# Minibinder swaps against a type II secretion system protein E domain

Target sequence: MIDLTGVYHKRCVVLSTLHTNSAAGAVTRLRDMGVEPFLLATSLLGVMAQRLVRKLCPQCRRPVTAGAEEPLPAGSQFFRPGGCPACNFTGYRGRTAIHELLLVDDPLRSAILHGEDEAGMTQRLGGATLYQNGLERVLAGITSLEEVTRVTRRS

Starting minibinder, 77 residues: DDDKTETYLLLLLDENGKVIATLIVVEEVDEDDDNDLEARKERYENFIKNIMEALKDFLEKNKDKYKKITIKILPAQ

The two are predicted to dock like this:
């Protein structure tokens, strides 16, 4: 039986001062705030990170078929932004999230226990799942390759 | 760049209240949505959906070990 009884914001002080947008940064901040490294290392399943991408305007998005140059299965349909009055000619309306789960493995657990800095822990974490999650959204016609590349730094 | 991030610590607890796992969640939020009740509700629903998706494999592998698993969401300290 799985019971979700923890309440988002209800019993917790939201600490706006923990401003980090990376998995390693979150681990480092918790350690700096006095969370015992052993407890953190042994109980931490992973880090889920979320980034925002703009959604394609449904009224003017333009269908395109993926060729050999695109990081999509050849022949797949995807969309590019157009531009119309409904989107103030940007090609986009609204935002959606893409996410990744970065699981703690034995090397990362050891790094946490031994107090490695953010740079050392970042090298052990990958971003490939964020990119793949983003590509799923591209194939669904929700966002563009340009947006996914922007937030994942794939130029 | 109007966006900000919020960081949460999820505690997974067994039926006795013992921590069996944790998950750190970093969420990029759109500050413009704070005054829109419908946008905030959708953000919360997506947050929960993404958490359950992220935990799916862990919960499947451990469902027989525990009678009940409780998920608590805390801001990171």

The target was a bacterial type II secretion system protein E domain-containing protein from Enterobacterales. The site comprised strand residues G46–L52, R95–A97, H99 and L101, with nearby helices and loops. All structures and binding effects here were computed, not measured. Below, target residues are labelled as such, and all others belong to the binder. The parent is the best design at each point.

Mutant 1. The starting design, which had no reliable pose, received L to F at position 9 (strand 1) and V to L at position 26 (strand 2). The pair was predicted to improve binding and became the parent. F9 touched target L30, while L26 packed against target A26, V47 and A49 and made backbone hydrogen bonds with target M48 and Q50. Larger hydrophobic side chains probably helped seat this strand pairing.

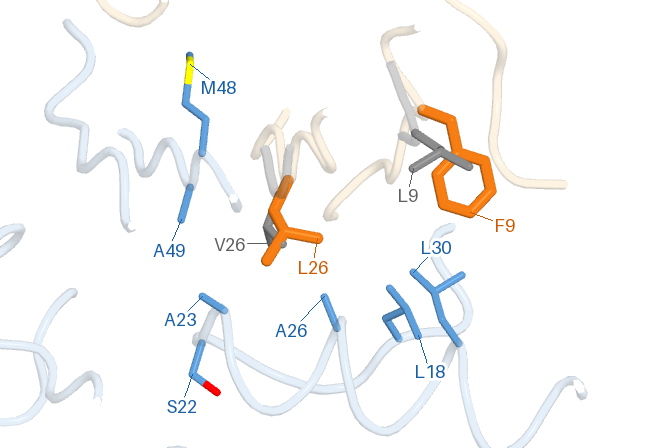
Swaps V26L and L9F near target A26, L30, M48 and A49, with old side chains gray, new ones orange and target residues blue. In every panel, a dashed line is a polar contact in that particular model; a bond that most other predictions lack is treated as absent in the text.

Mutant 2. I to V at position 24 (strand 2) came with K to R at position 72 (strand 3). I24 had contacted target L30, L44 and V47, its backbone pairing with target G46 and M48; K72 had no lasting contact. The swaps were predicted to impair binding. No reliable pose remained, perhaps because valine filled the hydrophobic patch less fully.

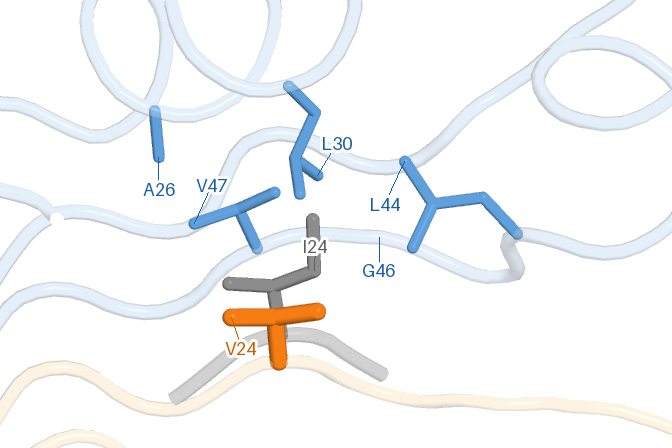
Swap I24V beside target L30, L44 and V47.

Mutant 3. The swaps were T to S at position 5 (strand 1), which lacked steady contacts, and I to Y at position 48 (helix), which touched target L4. They were predicted to be tolerated, but were not kept. The pose shifted and neither new residue held a contact, suggesting that touching target L4 mattered little.

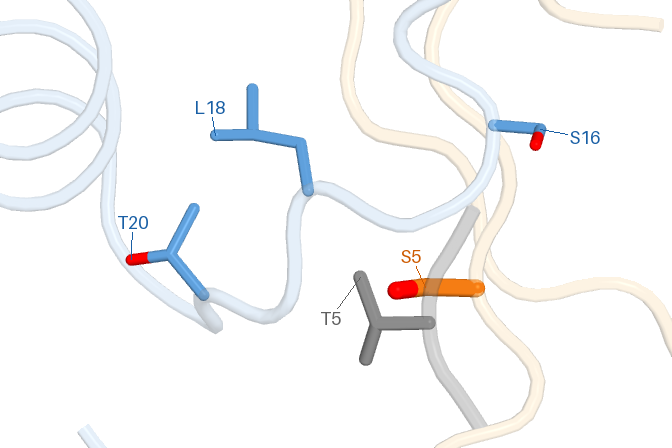
Swap T5S near target S16, L18 and T20.

Mutant 4. D to Y at position 3, a loop site without steady contacts, accompanied E to A at position 27 (strand 2), which grazed target Q50. This combination was predicted to be advantageous and was carried forward. In a shifted pose, Y3 lay against target L52 and R95 and hydrogen-bonded to the arginine, A27 packed on target Q50, and N50 bonded to target R137. Either swap could have supplied the gain.

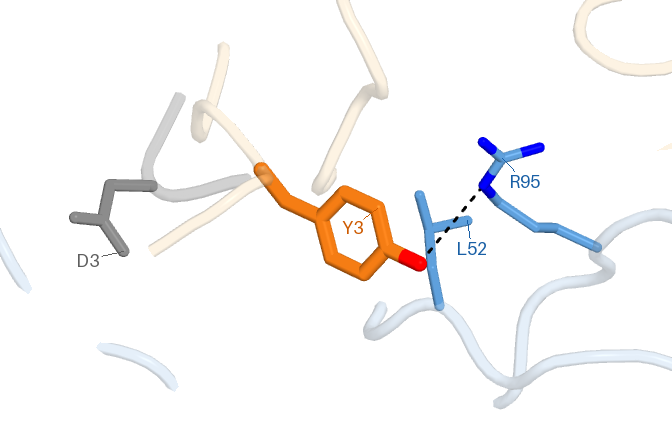
Swap D3Y by target L52 and R95, with the old binder overlaid on the new pose.

Mutant 5. L to H at position 23 (strand 2) was paired with A to T at position 54 (helix). L23 had rested on target G46 and V47, and A54 on target L101. Together they were predicted to impair binding. H23 kept its neighbors and bonded to the target G46 backbone, but the pose moved, T54 met target M48 instead, and N50 lost target R137. Polar groups may have suited this nonpolar surface poorly.

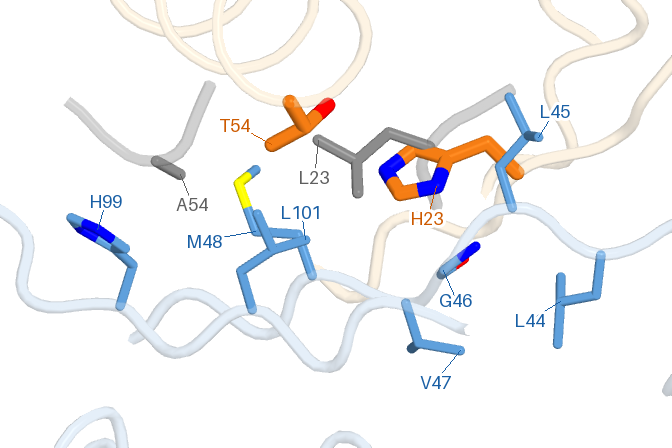
Swaps L23H and A54T near target G46, V47, M48 and L101.

Mutant 6. The helix received N to I at position 46 and F to M at position 47, which had only brushed target T96 and Q50, respectively. The mutant was predicted to improve binding and replaced the parent. I46 packed against target R95, T96 and A97, and M47 against target Q50. As the pose adjusted, E42 formed a salt bridge with target R95 and Y3 moved to target R51. Closer helix packing was the likely benefit.

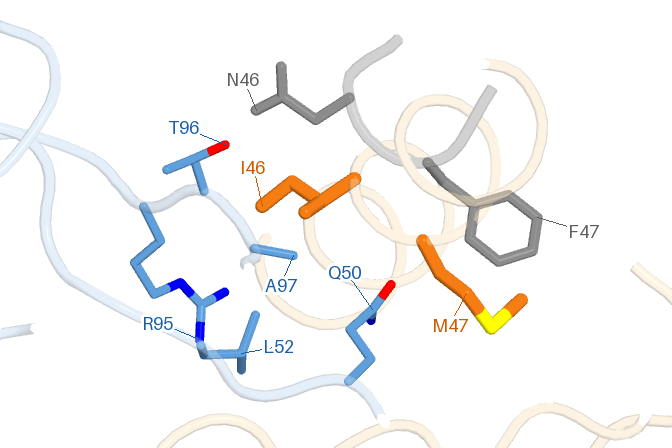
Swaps N46I and F47M beside target Q50, R95, T96 and A97.

Mutant 7. F to W at position 9, then touching target V14, was combined with I to R at position 73 (strand 3), which had no steady contact. Binding was predicted to stay about the same, so the parent stood. W9 reached target L30, while R73 found no partner. New packing elsewhere may have offset the loss of both polar links to target R137.

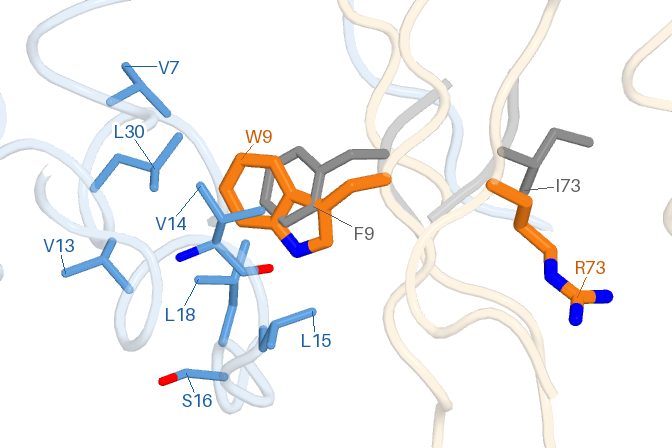
Swaps F9W and I73R, with target V14, L15 and L30.

Mutant 8. L to M at position 23 came with A to E at position 39 (helix). L23 had contacted target G46 and V47, and the A39 backbone had bonded to target R95. The pair was predicted to be damaging. M23 exchanged target V47 for target L101, and E39 only skimmed target R95, despite their opposite charges. Either lost contact might explain the decline.

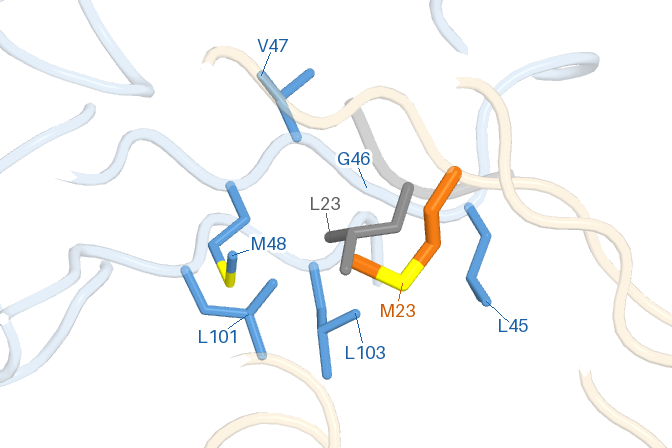
Swap L23M near target G46, V47 and L101.

Mutant 9. The swaps were T to H at position 5, which grazed target T17 and T20, and I to L at position 46, which covered target R95–A97. They were predicted to be tolerated and were not adopted. H5 met target L18, while L46 retained only target T96. In the shifted pose, new backbone bonds from I69 to target M1 and D3 may have compensated.

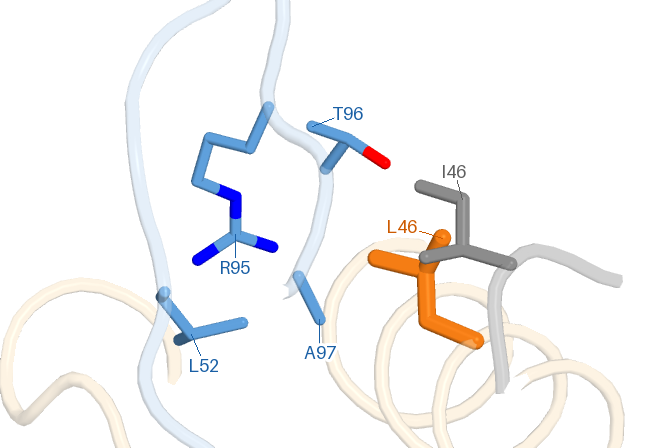
Swap I46L beside target R95, T96 and A97.

Mutant 10. Y to M at position 3 and M to H at position 47 replaced residues resting on target R51 and Q50, respectively. The effect on binding was predicted to be neutral, leaving the parent in place. The pose shifted, M3 merely brushed target R153, and H47 packed against target Q50 and L52. Neither old side chain seemed essential.

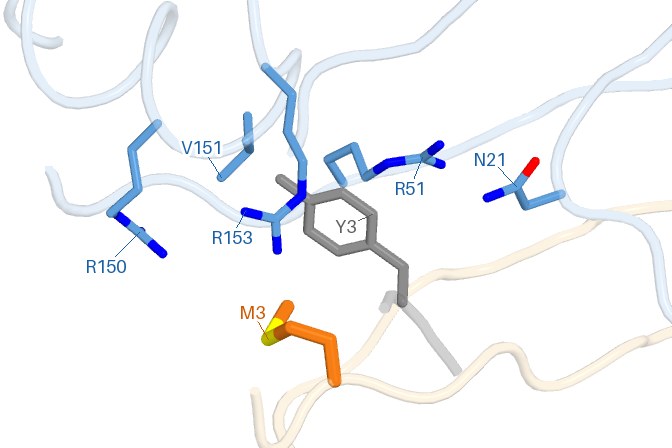
Swap Y3M near target R51 and R153.

Mutant 11. Strand 1 received T to S at position 7, which skimmed target S16–L18, and F to Y at position 9, which touched target V14. This was predicted to impair binding. S7 only grazed target C12, and Y9 held no steady contact. Since the bulkier tryptophan had been tolerated, tyrosine's hydroxyl was a likelier problem than its size, though S7 may have contributed.

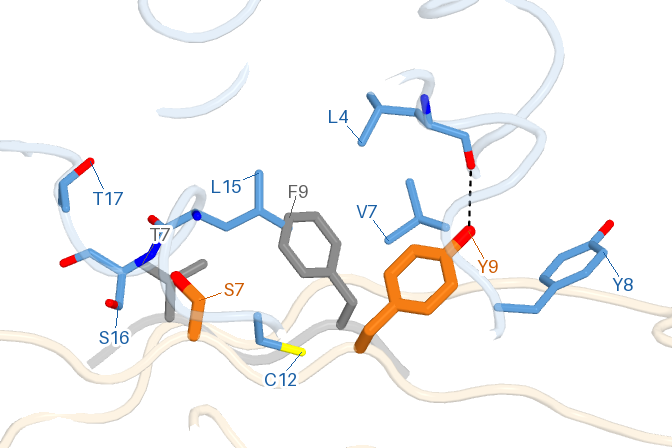
Swaps T7S and F9Y near target C12, L15, S16 and T17.

Mutant 12. N to S at position 50 (helix) accompanied I to K at position 71 (strand 3). N50 had hydrogen-bonded to target Q50, H99 and R137 and touched target A97; I71 had no steady contact. The mutant was predicted to be severely damaging. The pose moved, and S50 kept only the bond to target Q50. Serine was probably too short to span the network, although K71, still without a partner, may have disturbed the binder's fold.

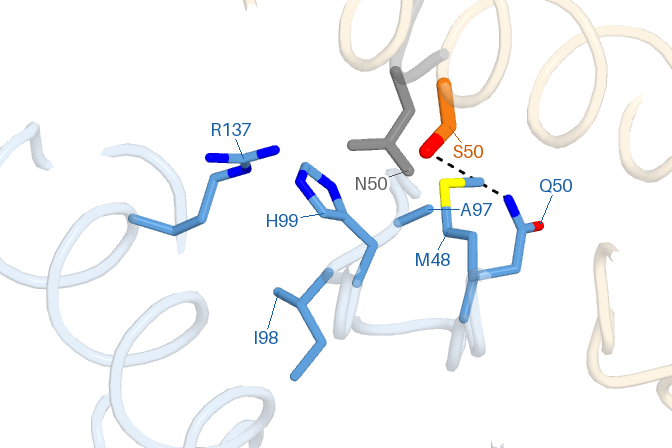
Swap N50S among target Q50, A97, H99 and R137.

Mutant 13. K to P at position 68 altered a loop residue with no lasting target contact. It was predicted to be tolerated and was not retained. The pose shifted, but proline also made no steady contact, consistent with a position outside the interface.

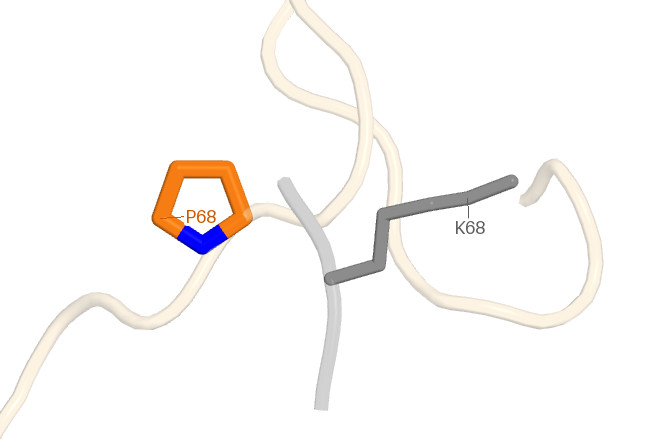
Swap K68P, with the old binder overlaid on the new pose and no target residue near enough to draw.

Mutant 14. I to E at position 24 replaced the side chain lying against target L44 and V47. This single swap was predicted to impair binding. E24 preserved the backbone bonds to target G46 and M48 but lost the packing, and the pose shifted. A carboxylate was probably costly in this hydrophobic patch.

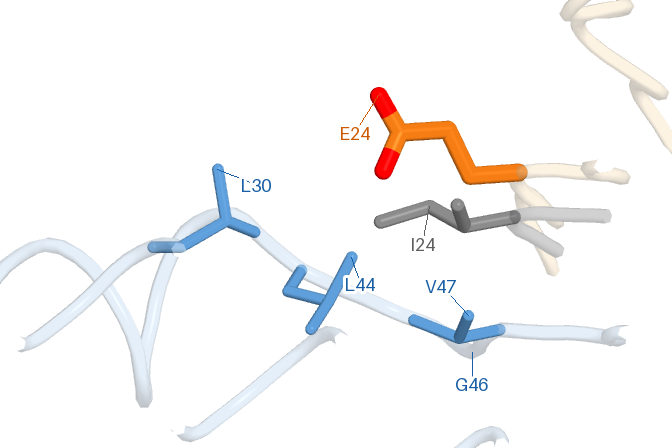
Swap I24E beside target L30, L44 and V47.

Mutant 15. A to L at position 21 (strand 2) enlarged a residue that just reached target S43 and L45. The swap was predicted to be advantageous and gave the next parent. L21 packed against both, and the Y3 backbone gained a bond to target N21. Leucine likely covered surface that alanine had left exposed.

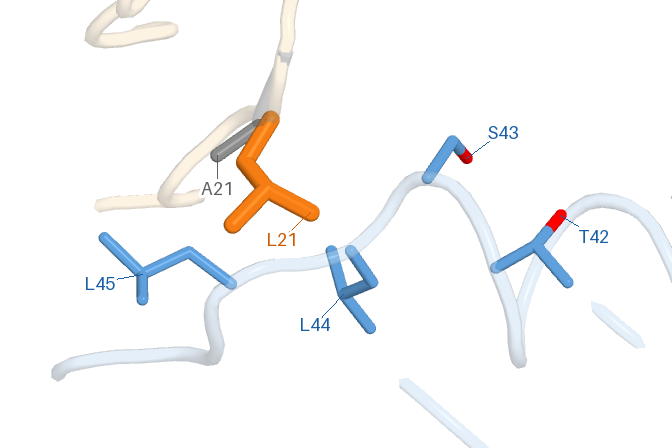
Swap A21L next to target S43 and L45.

Mutant 16. L to T at position 26 came with D to E at position 30 (loop). L26 had contacted target T20, N21 and A49, and D30 had formed a salt bridge with target R95. The pair was predicted to impair binding greatly. In the altered pose, T26 kept its backbone bonds but packed only on target T20, and E30 lost the salt bridge. Like the starting valine, threonine may have been too short, though either swap could have been responsible.

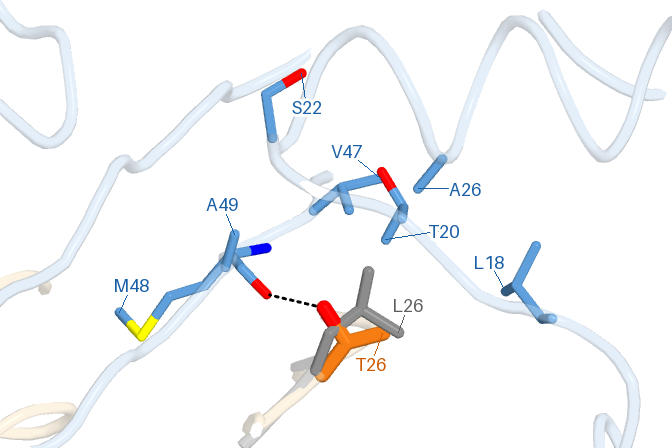
Swap L26T near target T20, V47, M48 and A49.

Mutant 17. T to I at position 5, which brushed target T20 and N21, was joined by L to A at position 21, which rested on target S43 and L45. The result was predicted to be damaging. I5 packed on target N21, which Y3 left, and A21 only skimmed leucine's former partners. The reversion was the likely cause, given mutant 15.

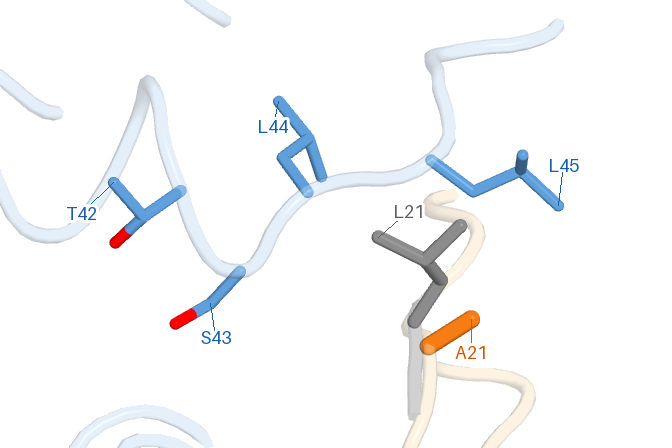
Swap L21A next to target S43 and L45.

Mutant 18. Y to D at position 3 was combined with I to E at position 24. Y3 had bonded to target N21 and touched target R51; I24 had packed on target L44 and V47. The swaps were predicted to impair binding severely. The pose shifted, D3 formed a salt bridge with target R51, and E24 again kept only backbone bonds. The drop exceeded mutant 14's, suggesting an added cost from D3, although the parents differed.

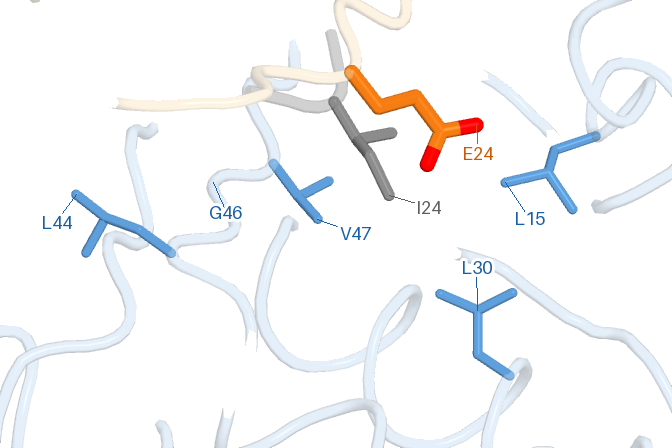
Swap I24E near target L30, L44 and V47.

The best design overall was mutant 15, carrying D3Y, L9F, A21L, V26L, E27A, N46I and F47M. It had a confidently modelled interface and was predicted to bind far better than the start.

Final sequence: DDYKTETYFLLLLDENGKVILTLIVLAEVDEDDDNDLEARKERYEIMIKNIMEALKDFLEKNKDKYKKITIKILPAQ

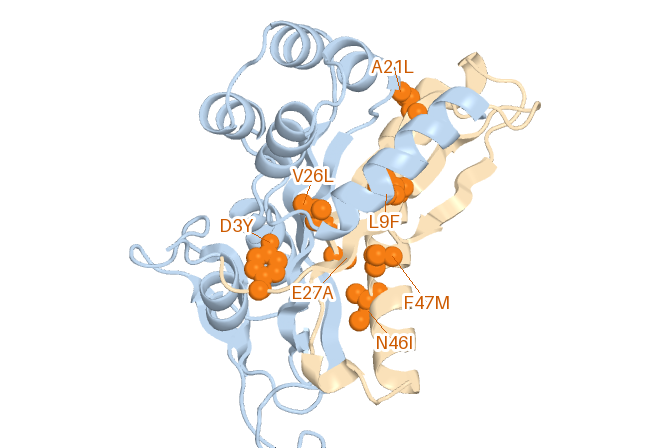
The final complex, with the target pale blue, the binder pale orange and side chains differing from the start as orange spheres.

The predictions favored a binder strand pairing through positions 22, 24, 26 and 28 with target S43–Q50, supported by hydrophobic side chains. Single swaps backed leucine at 21, against target S43 and L45, and isoleucine at 24, against target L44 and V47. Paired swaps pointed to leucine at 23 and 26 and phenylalanine or tryptophan at 9.

On the helix, the models preferred isoleucine or leucine at 46, over target T96, and asparagine at 50, linking target Q50, H99 and R137. Acidic D30, D33 and E42 met target R95, and E28 met target R51. Positions 3, 47 and 68 allowed some variation. The predictions argued against charge at 24 and, less conclusively, against shorter side chains at 24, 26 or 50 and tyrosine at 9. Backbone pairing did not make up for lost side-chain packing.